Reading a nanobody interface on YceD

The nanobody studied here covers a mixed surface on YceD, the large ribosomal RNA subunit accumulation protein of Pseudomonadota. Helices and strands present acidic side chains beside exposed aliphatic ones, a loop adds leucines and prolines, and a stretch near the C-terminus offers another hydrophobic patch.

The target sequence is: MSTNLPETVDAARMLSGRRCFEGSLPISMLPRFAEALERADGEVAYALEFGRDAVGVEFLEIRAQCAPWLTCQRTLEPYQHPLDVLQRLGLIRKESDEAGLPEGYEPLLLPEDRQLHPRDLIEDELILALPLVPARPDAELPPQLAGAAEAEPEAKPNPFAALAALKKN

The starting nanobody is: EVQLVESGGGLVQTGGSLRLSCTASGSISRFIAMGWYRQVPGTQYELVAGISNRGSTMYEDSVKGRFTISRDNAKNTLYLQMNSLKPEDTGMYYCAGAVNQYGISSWGQGTQVTVSS

Modelled complex:
């Protein structure tokens, strides 16, 4: 049985209460994530934790696990790609505060109204975790695809990857 | 399907300022990243500025310190504040949004910016 996940939360209240949420969602309830998939069946197991670390940095930590169906770019066949995302987001009020975040944190700039949408945040992390060039573990990519897709991917997801590619859908 | 419409372009003198707006027909929170591109006809599109769903920004080097990108999810609007404009900033400016990292999912029609010397 999954824990109730609110549609919106006040970040200050969540931090004050050190609130945690966990449960599962069908992938079909994450339409932006599902758009990138071969099909939208399956579920996401999630956990959210609002808190403050040992040095006082306010955070939201997101864990999300699922095995979405992707299309292998080498074989053009569907396969399940396991995802296990763990990301700590440092909650900041202005862009200049990003420089003060510890290693391993990514910034999350709080909106003016301090309202967060937990489902959207989970979905964002899943989208960012998708491989740039999906491939079955036992498939070898052609050199052309590997070169075009940054064959040596960096350790961190890049939210600007689609913008940098200069492609129009 | 979200449509993007730019406004705020025009003719301005060197050293002047303009503020571009990009109004969406739906929620811009669906985009993991949004950005502004510019193009002088016959040249490649240049990504001028981007903003992520987390609030992180990026800028092309020639505009850093002069341009500021921002978004207002409540108004479904993306902005580009352009200060200290130079003739080299002249071009057609386009708003774009990406739902995931596989490509741009929405483009605007563009708004012309012309900076006179």

Numbering runs sequentially along each chain and follows no antibody scheme. Computation, not measurement, supplies every structure and every verdict on whether binding rises, falls or holds steady. Each round applies a pair of mutations to the best nanobody so far, called the incumbent, so an outcome belongs to the pair.

Round 1 combines G35L in CDR1 with I104V in CDR3, and the pair is predicted to weaken binding greatly. In the incumbent, Gly35 only grazes the target's Leu163, while Ile104 rests against that same leucine. The variant cannot be placed reliably on the target, so its contacts are unknown. One plausible reading is that a leucine in place of glycine fills space the target needs, though the shorter valine could also contribute. The starting design stays.

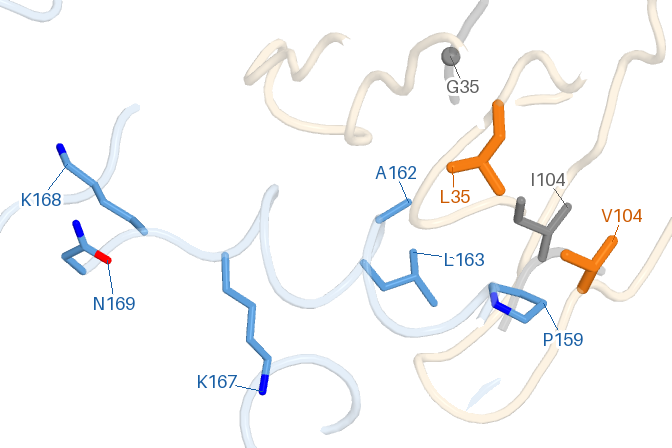
G35L and I104V, with old side chains in gray, new ones in orange, and target residues including Ala162, Leu163 and Lys168 in blue. Each close-up shows one of several predicted models, with close polar atoms joined by dashes; a bond that most other predictions lack is treated as absent in the text.

Round 2 makes Q101I and G103R, both in CDR3, and the result is expected to be a stronger binder. The binder's Gln101 hydrogen-bonds to the target backbone at Ile127, Leu128 and Leu130. Isoleucine gives up those bonds, lies against the target's Leu130 and Leu132, and forms a main-chain hydrogen bond with its Ala162. The new Arg103 makes a salt bridge to the target's Glu35, which glycine cannot do. Matching a hydrophobic side chain to leucines and a positive charge to an acid may both help, even though the binder's Arg54 loses its bridge to the target's Glu106. This variant becomes the incumbent.

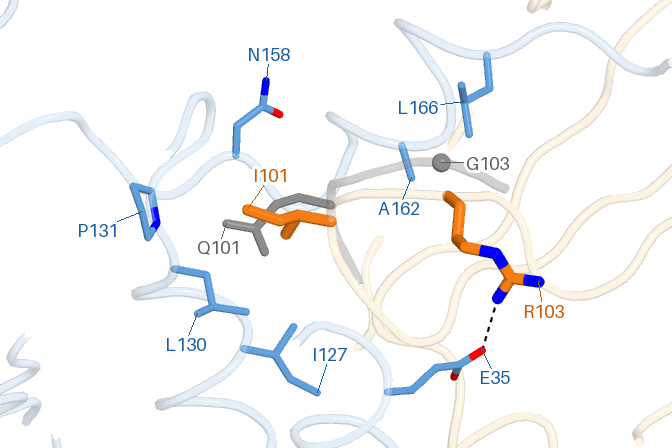
Q101I and G103R with target residues Glu35, Ile127, Leu130 and Ala162.

Round 3, with S52E in CDR2 and Y102V in CDR3, is predicted to weaken binding sharply. The binder's Ser52 sits against the target's Pro159 and Phe160, a nonpolar spot that probably suits a larger, charged side chain poorly. Its Tyr102 contacts the target's Ala36, Leu130 and Pro134 and hydrogen-bonds to the backbone of Pro131, a reach that valine lacks. No dependable model of the complex emerges, and both mutations are dropped.

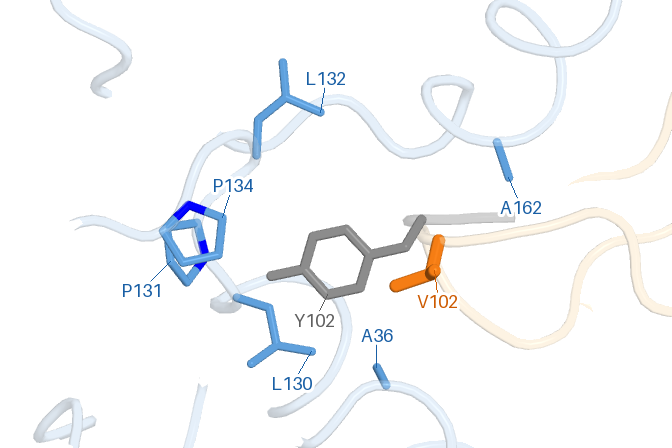
Y102V beside the target's Ala36, Leu130, Pro131 and Pro134.

Round 4 pairs S56M in CDR2 with V99I in CDR3 and is predicted to leave binding about the same. Where Ser56 hardly meets the target, methionine reaches the target's Glu95 and Pro107. Binder position 99 shifts its contact from the target's Arg32 to Glu35, and Arg54 regains its bridge to the target's Glu106. These contacts do not explain the absence of a gain. The incumbent is unchanged.

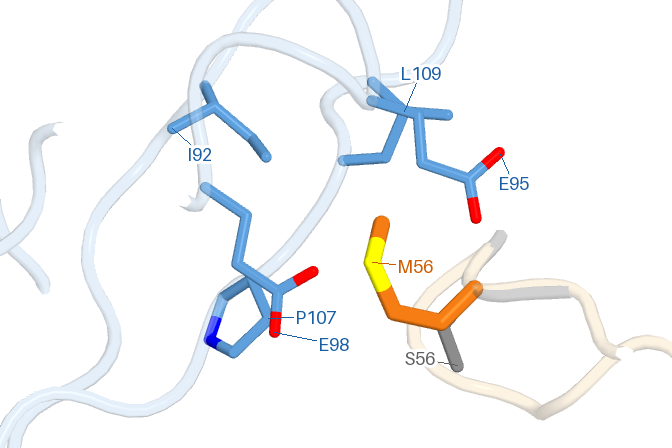
S56M near the target's Glu95, Glu98 and Pro107, with the old binder laid onto the new pose.

Round 5 introduces R54I in CDR2 and N100H in CDR3, giving what is expected to be a much weaker binder. The incumbent's Arg54 lies along the target's Leu89 and pairs with its Glu125, while Asn100 touches the target's Ala36. Isoleucine could keep a nonpolar contact but cannot form the salt bridge. That is a likely cost, although the variant's placement is too uncertain to inspect and histidine may share the blame. Neither is kept.

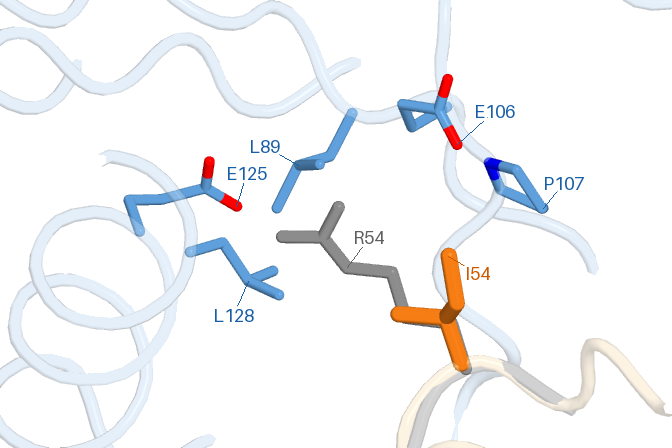
R54I near the target's Leu89, Glu106 and Glu125, with the variant laid onto the earlier design's pose.

In round 6, A33M in CDR1 and I101V in CDR3 are together predicted to weaken binding. Met33 keeps alanine's contacts with the target's Phe160 and Leu163 and adds Pro159, but the binder's Ser52 loses its hold on that proline and phenylalanine. Val101 still touches the target's Leu132, yet lacks the Leu130 contact and the main-chain bond to Ala162. The larger residue seems to displace a neighbor while the smaller one underfills its site. The incumbent stands.

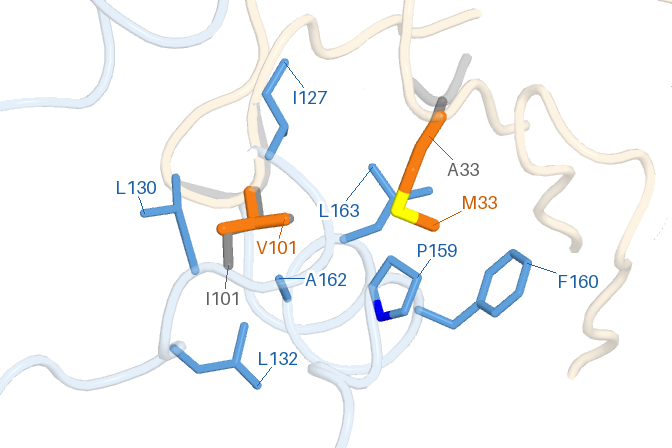
A33M and I101V among the target's Leu130, Leu132, Pro159, Phe160 and Leu163.

Round 7 tries S52N and Y102F, and this variant is expected to be a far weaker binder. It has no trustworthy bound arrangement, so we reason from the incumbent. Phenylalanine keeps the ring of Tyr102 but lacks the hydroxyl that presumably bonds to the target's Pro131 backbone. Asparagine is uncharged but bulkier than serine, and may crowd the target's Pro159 and Phe160. The pair is discarded.

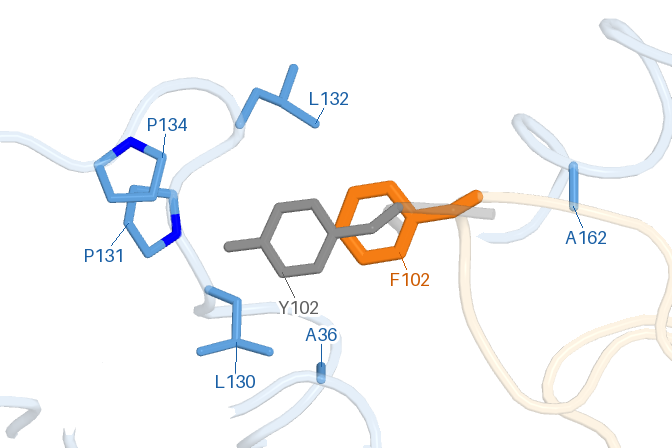
Y102F with the target's Ala36, Leu130, Pro131 and Leu132.

Round 8 brings I32V in CDR1 and R54M in CDR2, a combination predicted to weaken binding severely. The binder's Ile32 covers Asp124, Ile127 and Leu128 on a target helix, and valine offers less surface for that job. Methionine retains much of arginine's length but has no charge for the target's Glu125. Either loss could matter, and the modelled complex is too doubtful to separate them. Neither mutation goes forward.

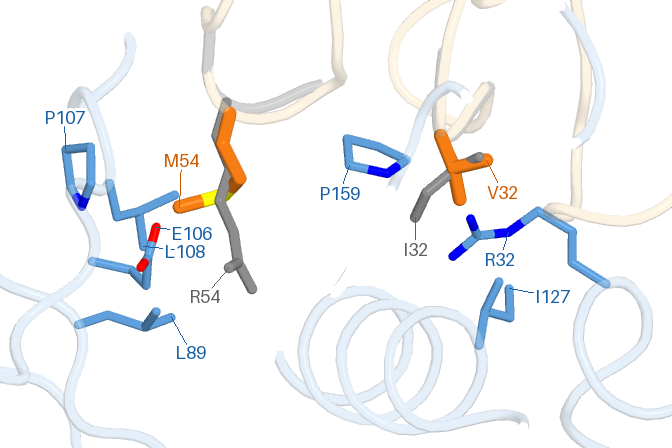
I32V and R54M near the target's Leu89, Glu106 and Ile127, with the variant superposed on the earlier design's pose.

Round 9 joins N53S in CDR2 to V99I and is predicted to strengthen binding. Serine preserves asparagine's hydrogen bond to the target's Asp124, and isoleucine, like valine, leans on the target's Arg32. The visible change is next door, where the binder's Arg54 gains a salt bridge to the target's Glu106 and a main-chain hydrogen bond with its Leu109. Perhaps the smaller serine lets CDR2 settle more closely, but its effect is not isolated. Both mutations enter the incumbent.

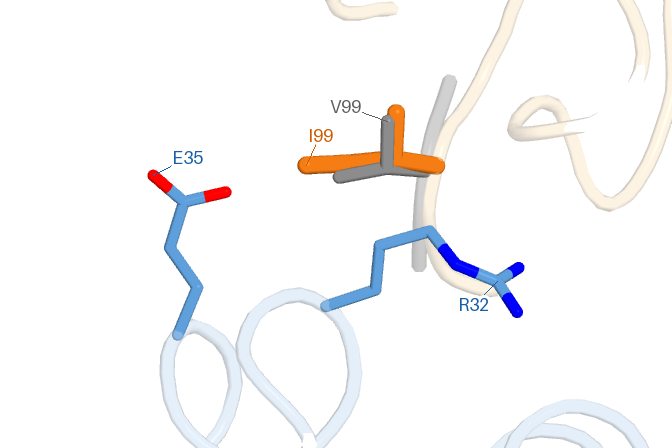
V99I beside the target's Arg32 and Glu35.

With R30Q in CDR1 and I99D in CDR3, the round 10 variant is expected to be a weaker binder. Glutamine keeps the backbone hydrogen bond to the target's Arg32 and removes a close approach of positive charges, but no longer packs against that residue. Asp99 also loses its packing there and puts a negative charge near the target's Glu35. The design apparently trades one repulsion for another while shedding contact, and it is set aside.

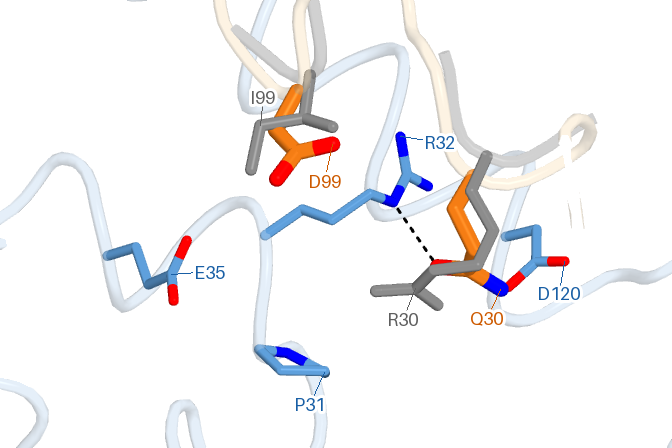
R30Q and I99D with the target's Pro31, Arg32, Glu35 and Asp120.

Round 11 tests G35T and R54K, which are predicted to weaken binding by a wide margin. The incumbent's Arg54 now bridges the target's Glu106 and Glu125 and lies against its Leu89 and Leu108. Lysine keeps the charge but lacks the broad guanidinium group that may be needed to span both acids. Threonine at binder position 35 could also crowd the target's Leu163. Without a credible bound structure these remain inferences, and the incumbent holds.

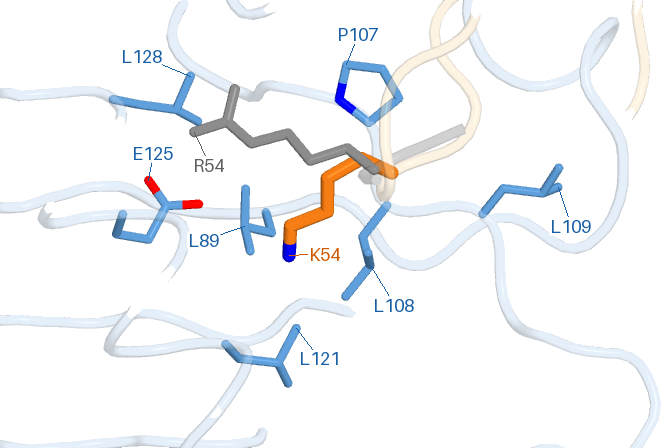
R54K near the target's Leu89, Leu108, Leu109 and Glu125, with the variant laid onto the earlier design's pose.

Round 12 makes I32F and S52T, and a much weaker binder is expected. Phe32 keeps isoleucine's contacts on the target helix and extends to the target's Pro159, while Thr52 touches the same residues as serine. Elsewhere, the binder's Ala33 loses the target's Phe160, and Arg54 loses its bridge to the target's Glu106. Added bulk may be pushing neighbors out of position, so a new contact need not mean a better fit. Both are rejected.

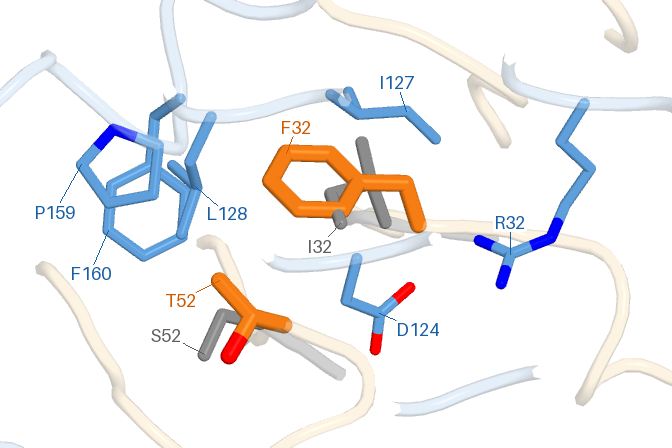
I32F and S52T against the target's Asp124, Ile127, Leu128, Pro159 and Phe160.

In round 13, G50L in CDR2 with N100M in CDR3 is predicted to weaken binding drastically. The binder's Gly50 just brushes the target's Phe160, and its Asn100 meets the target's Ala36. Both replacements are larger, and the variant finds no convincing position on the target. Crowding is a reasonable guess, since a glycine with little contact does not necessarily mark an empty pocket. The incumbent remains.

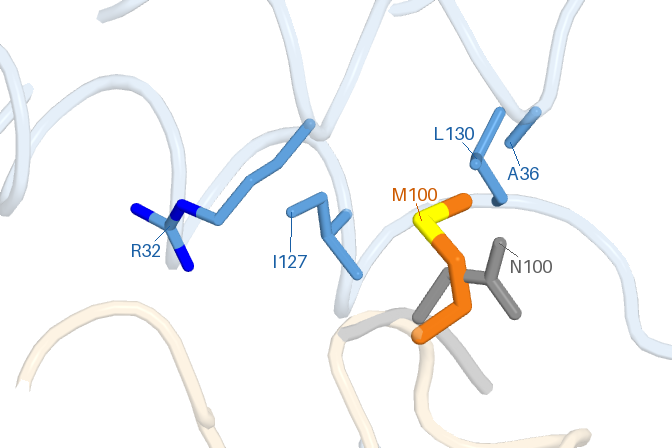
N100M near the target's Arg32, Ala36 and Leu130, with the variant superposed on the earlier design's pose.

Round 14 combines S56M with I104V, and the product is expected to be a stronger binder. Met56 spreads over the target's Glu95, Glu98 and Pro107, where serine contributes little, and the binder's Thr57 gains a backbone hydrogen bond to that same Glu95. Val104 keeps isoleucine's contacts with the target's Leu163 and Leu166. Methionine makes the more visible change, but it is also part of the neutral pair in round 4, so its partner or the surrounding sequence probably matters. The tolerance of valine here points toward G35L as the trouble in round 1. This design takes over as incumbent.

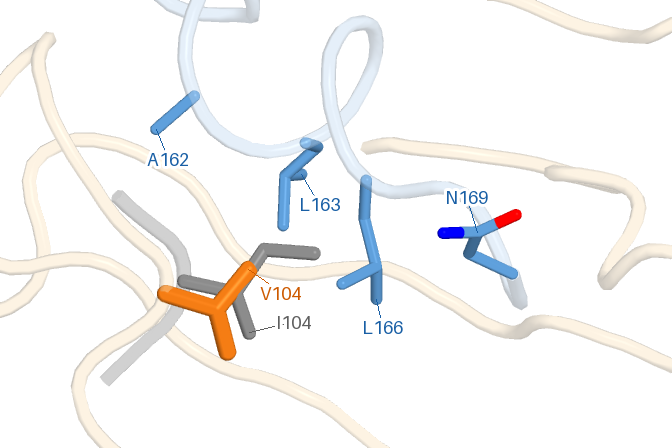
I104V beside the target's Ala162, Leu163 and Leu166.

Round 15 installs I51Y in CDR2 and N100F in CDR3 and is predicted to weaken binding greatly. Tyr51, like isoleucine, scarcely reaches the target's Phe160, while Phe100 keeps the contact with the target's Ala36 and adds Glu35. The binder's Arg30 switches its salt bridge from the target's Asp120 to Glu35, and Ala33 parts from the target's Phe160. These shifts suggest strain but do not fully explain so large a drop. The mutations are not retained.

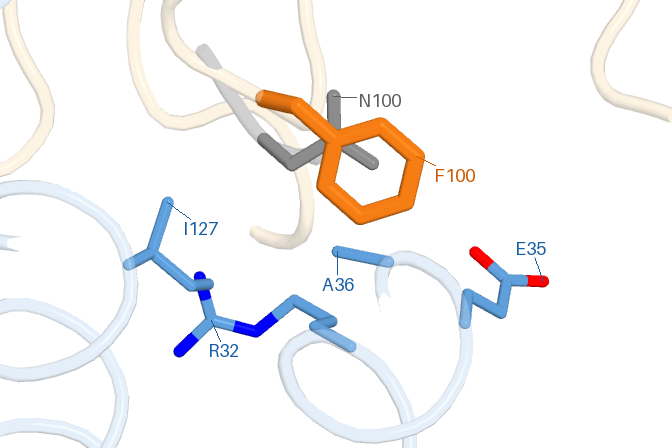
N100F with the target's Arg32, Glu35, Ala36 and Ile127.

Carrying I32F and Y102F, the round 16 design is expected to be a far weaker binder. Phe102 stays on the target's Ala36 and Leu130 but loses Leu132 and the hydrogen bond to Pro131, consistent with a role for the tyrosine hydroxyl. As in round 12, Phe32 reaches the target's Pro159 while the binder's Ala33 loses the target's Phe160. Either mutation may be costly, and the incumbent is kept.

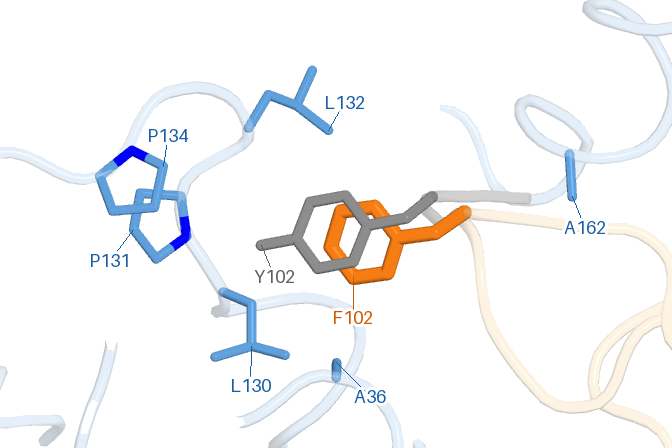
Y102F among the target's Ala36, Leu130, Pro131, Leu132 and Pro134.

Round 17 applies M56S and I101Q, restoring two starting residues, and this is predicted to weaken binding sharply. Ser56 only skims the surface that methionine covers, and the binder's Thr57 loses its backbone bond to the target's Glu95. Gln101 hydrogen-bonds to the target backbone at Leu128 and Asn158 but leaves Leu130 and Leu132. The polar bonds seem not to repay the lost packing, and the incumbent stays.

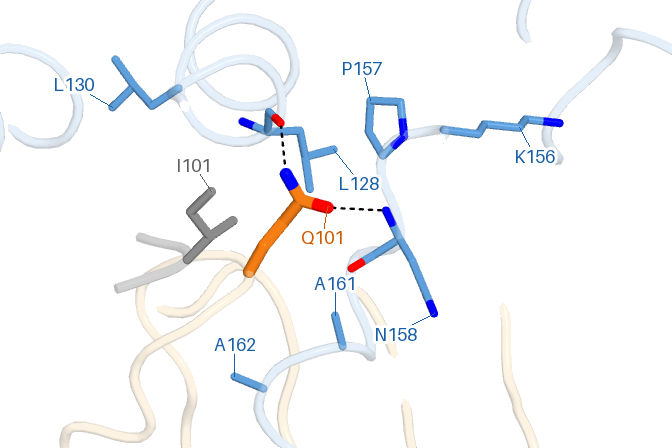
I101Q near the target's Leu128, Leu130, Pro157, Asn158 and Ala162.

The best design overall comes from round 14. It carries N53S, S56M, V99I, Q101I, G103R and I104V, has a confidently modelled interface, and is expected to be a much stronger binder than the starting nanobody.

Its sequence is: EVQLVESGGGLVQTGGSLRLSCTASGSISRFIAMGWYRQVPGTQYELVAGISSRGMTMYEDSVKGRFTISRDNAKNTLYLQMNSLKPEDTGMYYCAGAINIYRVSSWGQGTQVTVSS

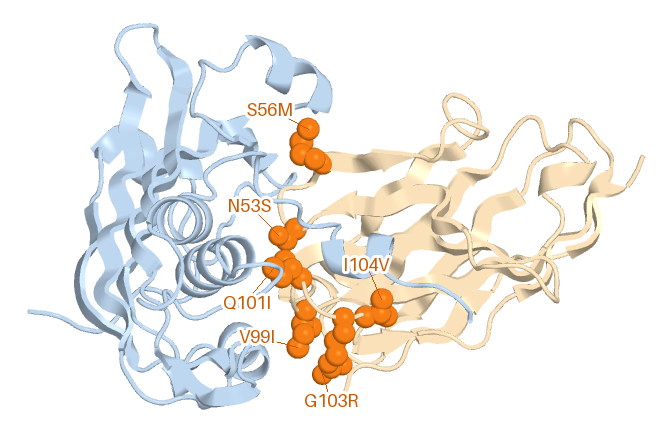
The whole final complex, with the target in pale blue, the binder in pale orange, and side chains that differ from the start as orange spheres.

What does YceD want from a binder? Allowing for the pairing of mutations, the predictions favor a largely hydrophobic CDR3, with Ile99 on the target's Arg32 and Glu35, Ile101 on its Leu130 and Leu132, and Val104 on its Leu163 and Leu166, helped by the framework's Tyr37. They favor tyrosine at binder position 102, which offers both a ring and a hydrogen bond. For the acidic surface they favor Arg54 facing the target's Glu106 and Glu125, Arg103 facing its Glu35, a small hydrogen-bonding residue at 53 for its Asp124, and a long, flexible methionine at 56 reaching its Glu95 and Pro107.

The predictions also favor keeping the binder's Ala33, Gly35, Gly50 and Ser52 small where the target's Pro159, Phe160 and Leu163 approach, and leaving the binder's Ile32 and Asn100 alone. They disfavor designs that add bulk at those sites, replace Arg54 even with lysine, remove the hydroxyl of Tyr102, or put an acid beside the target's Glu35.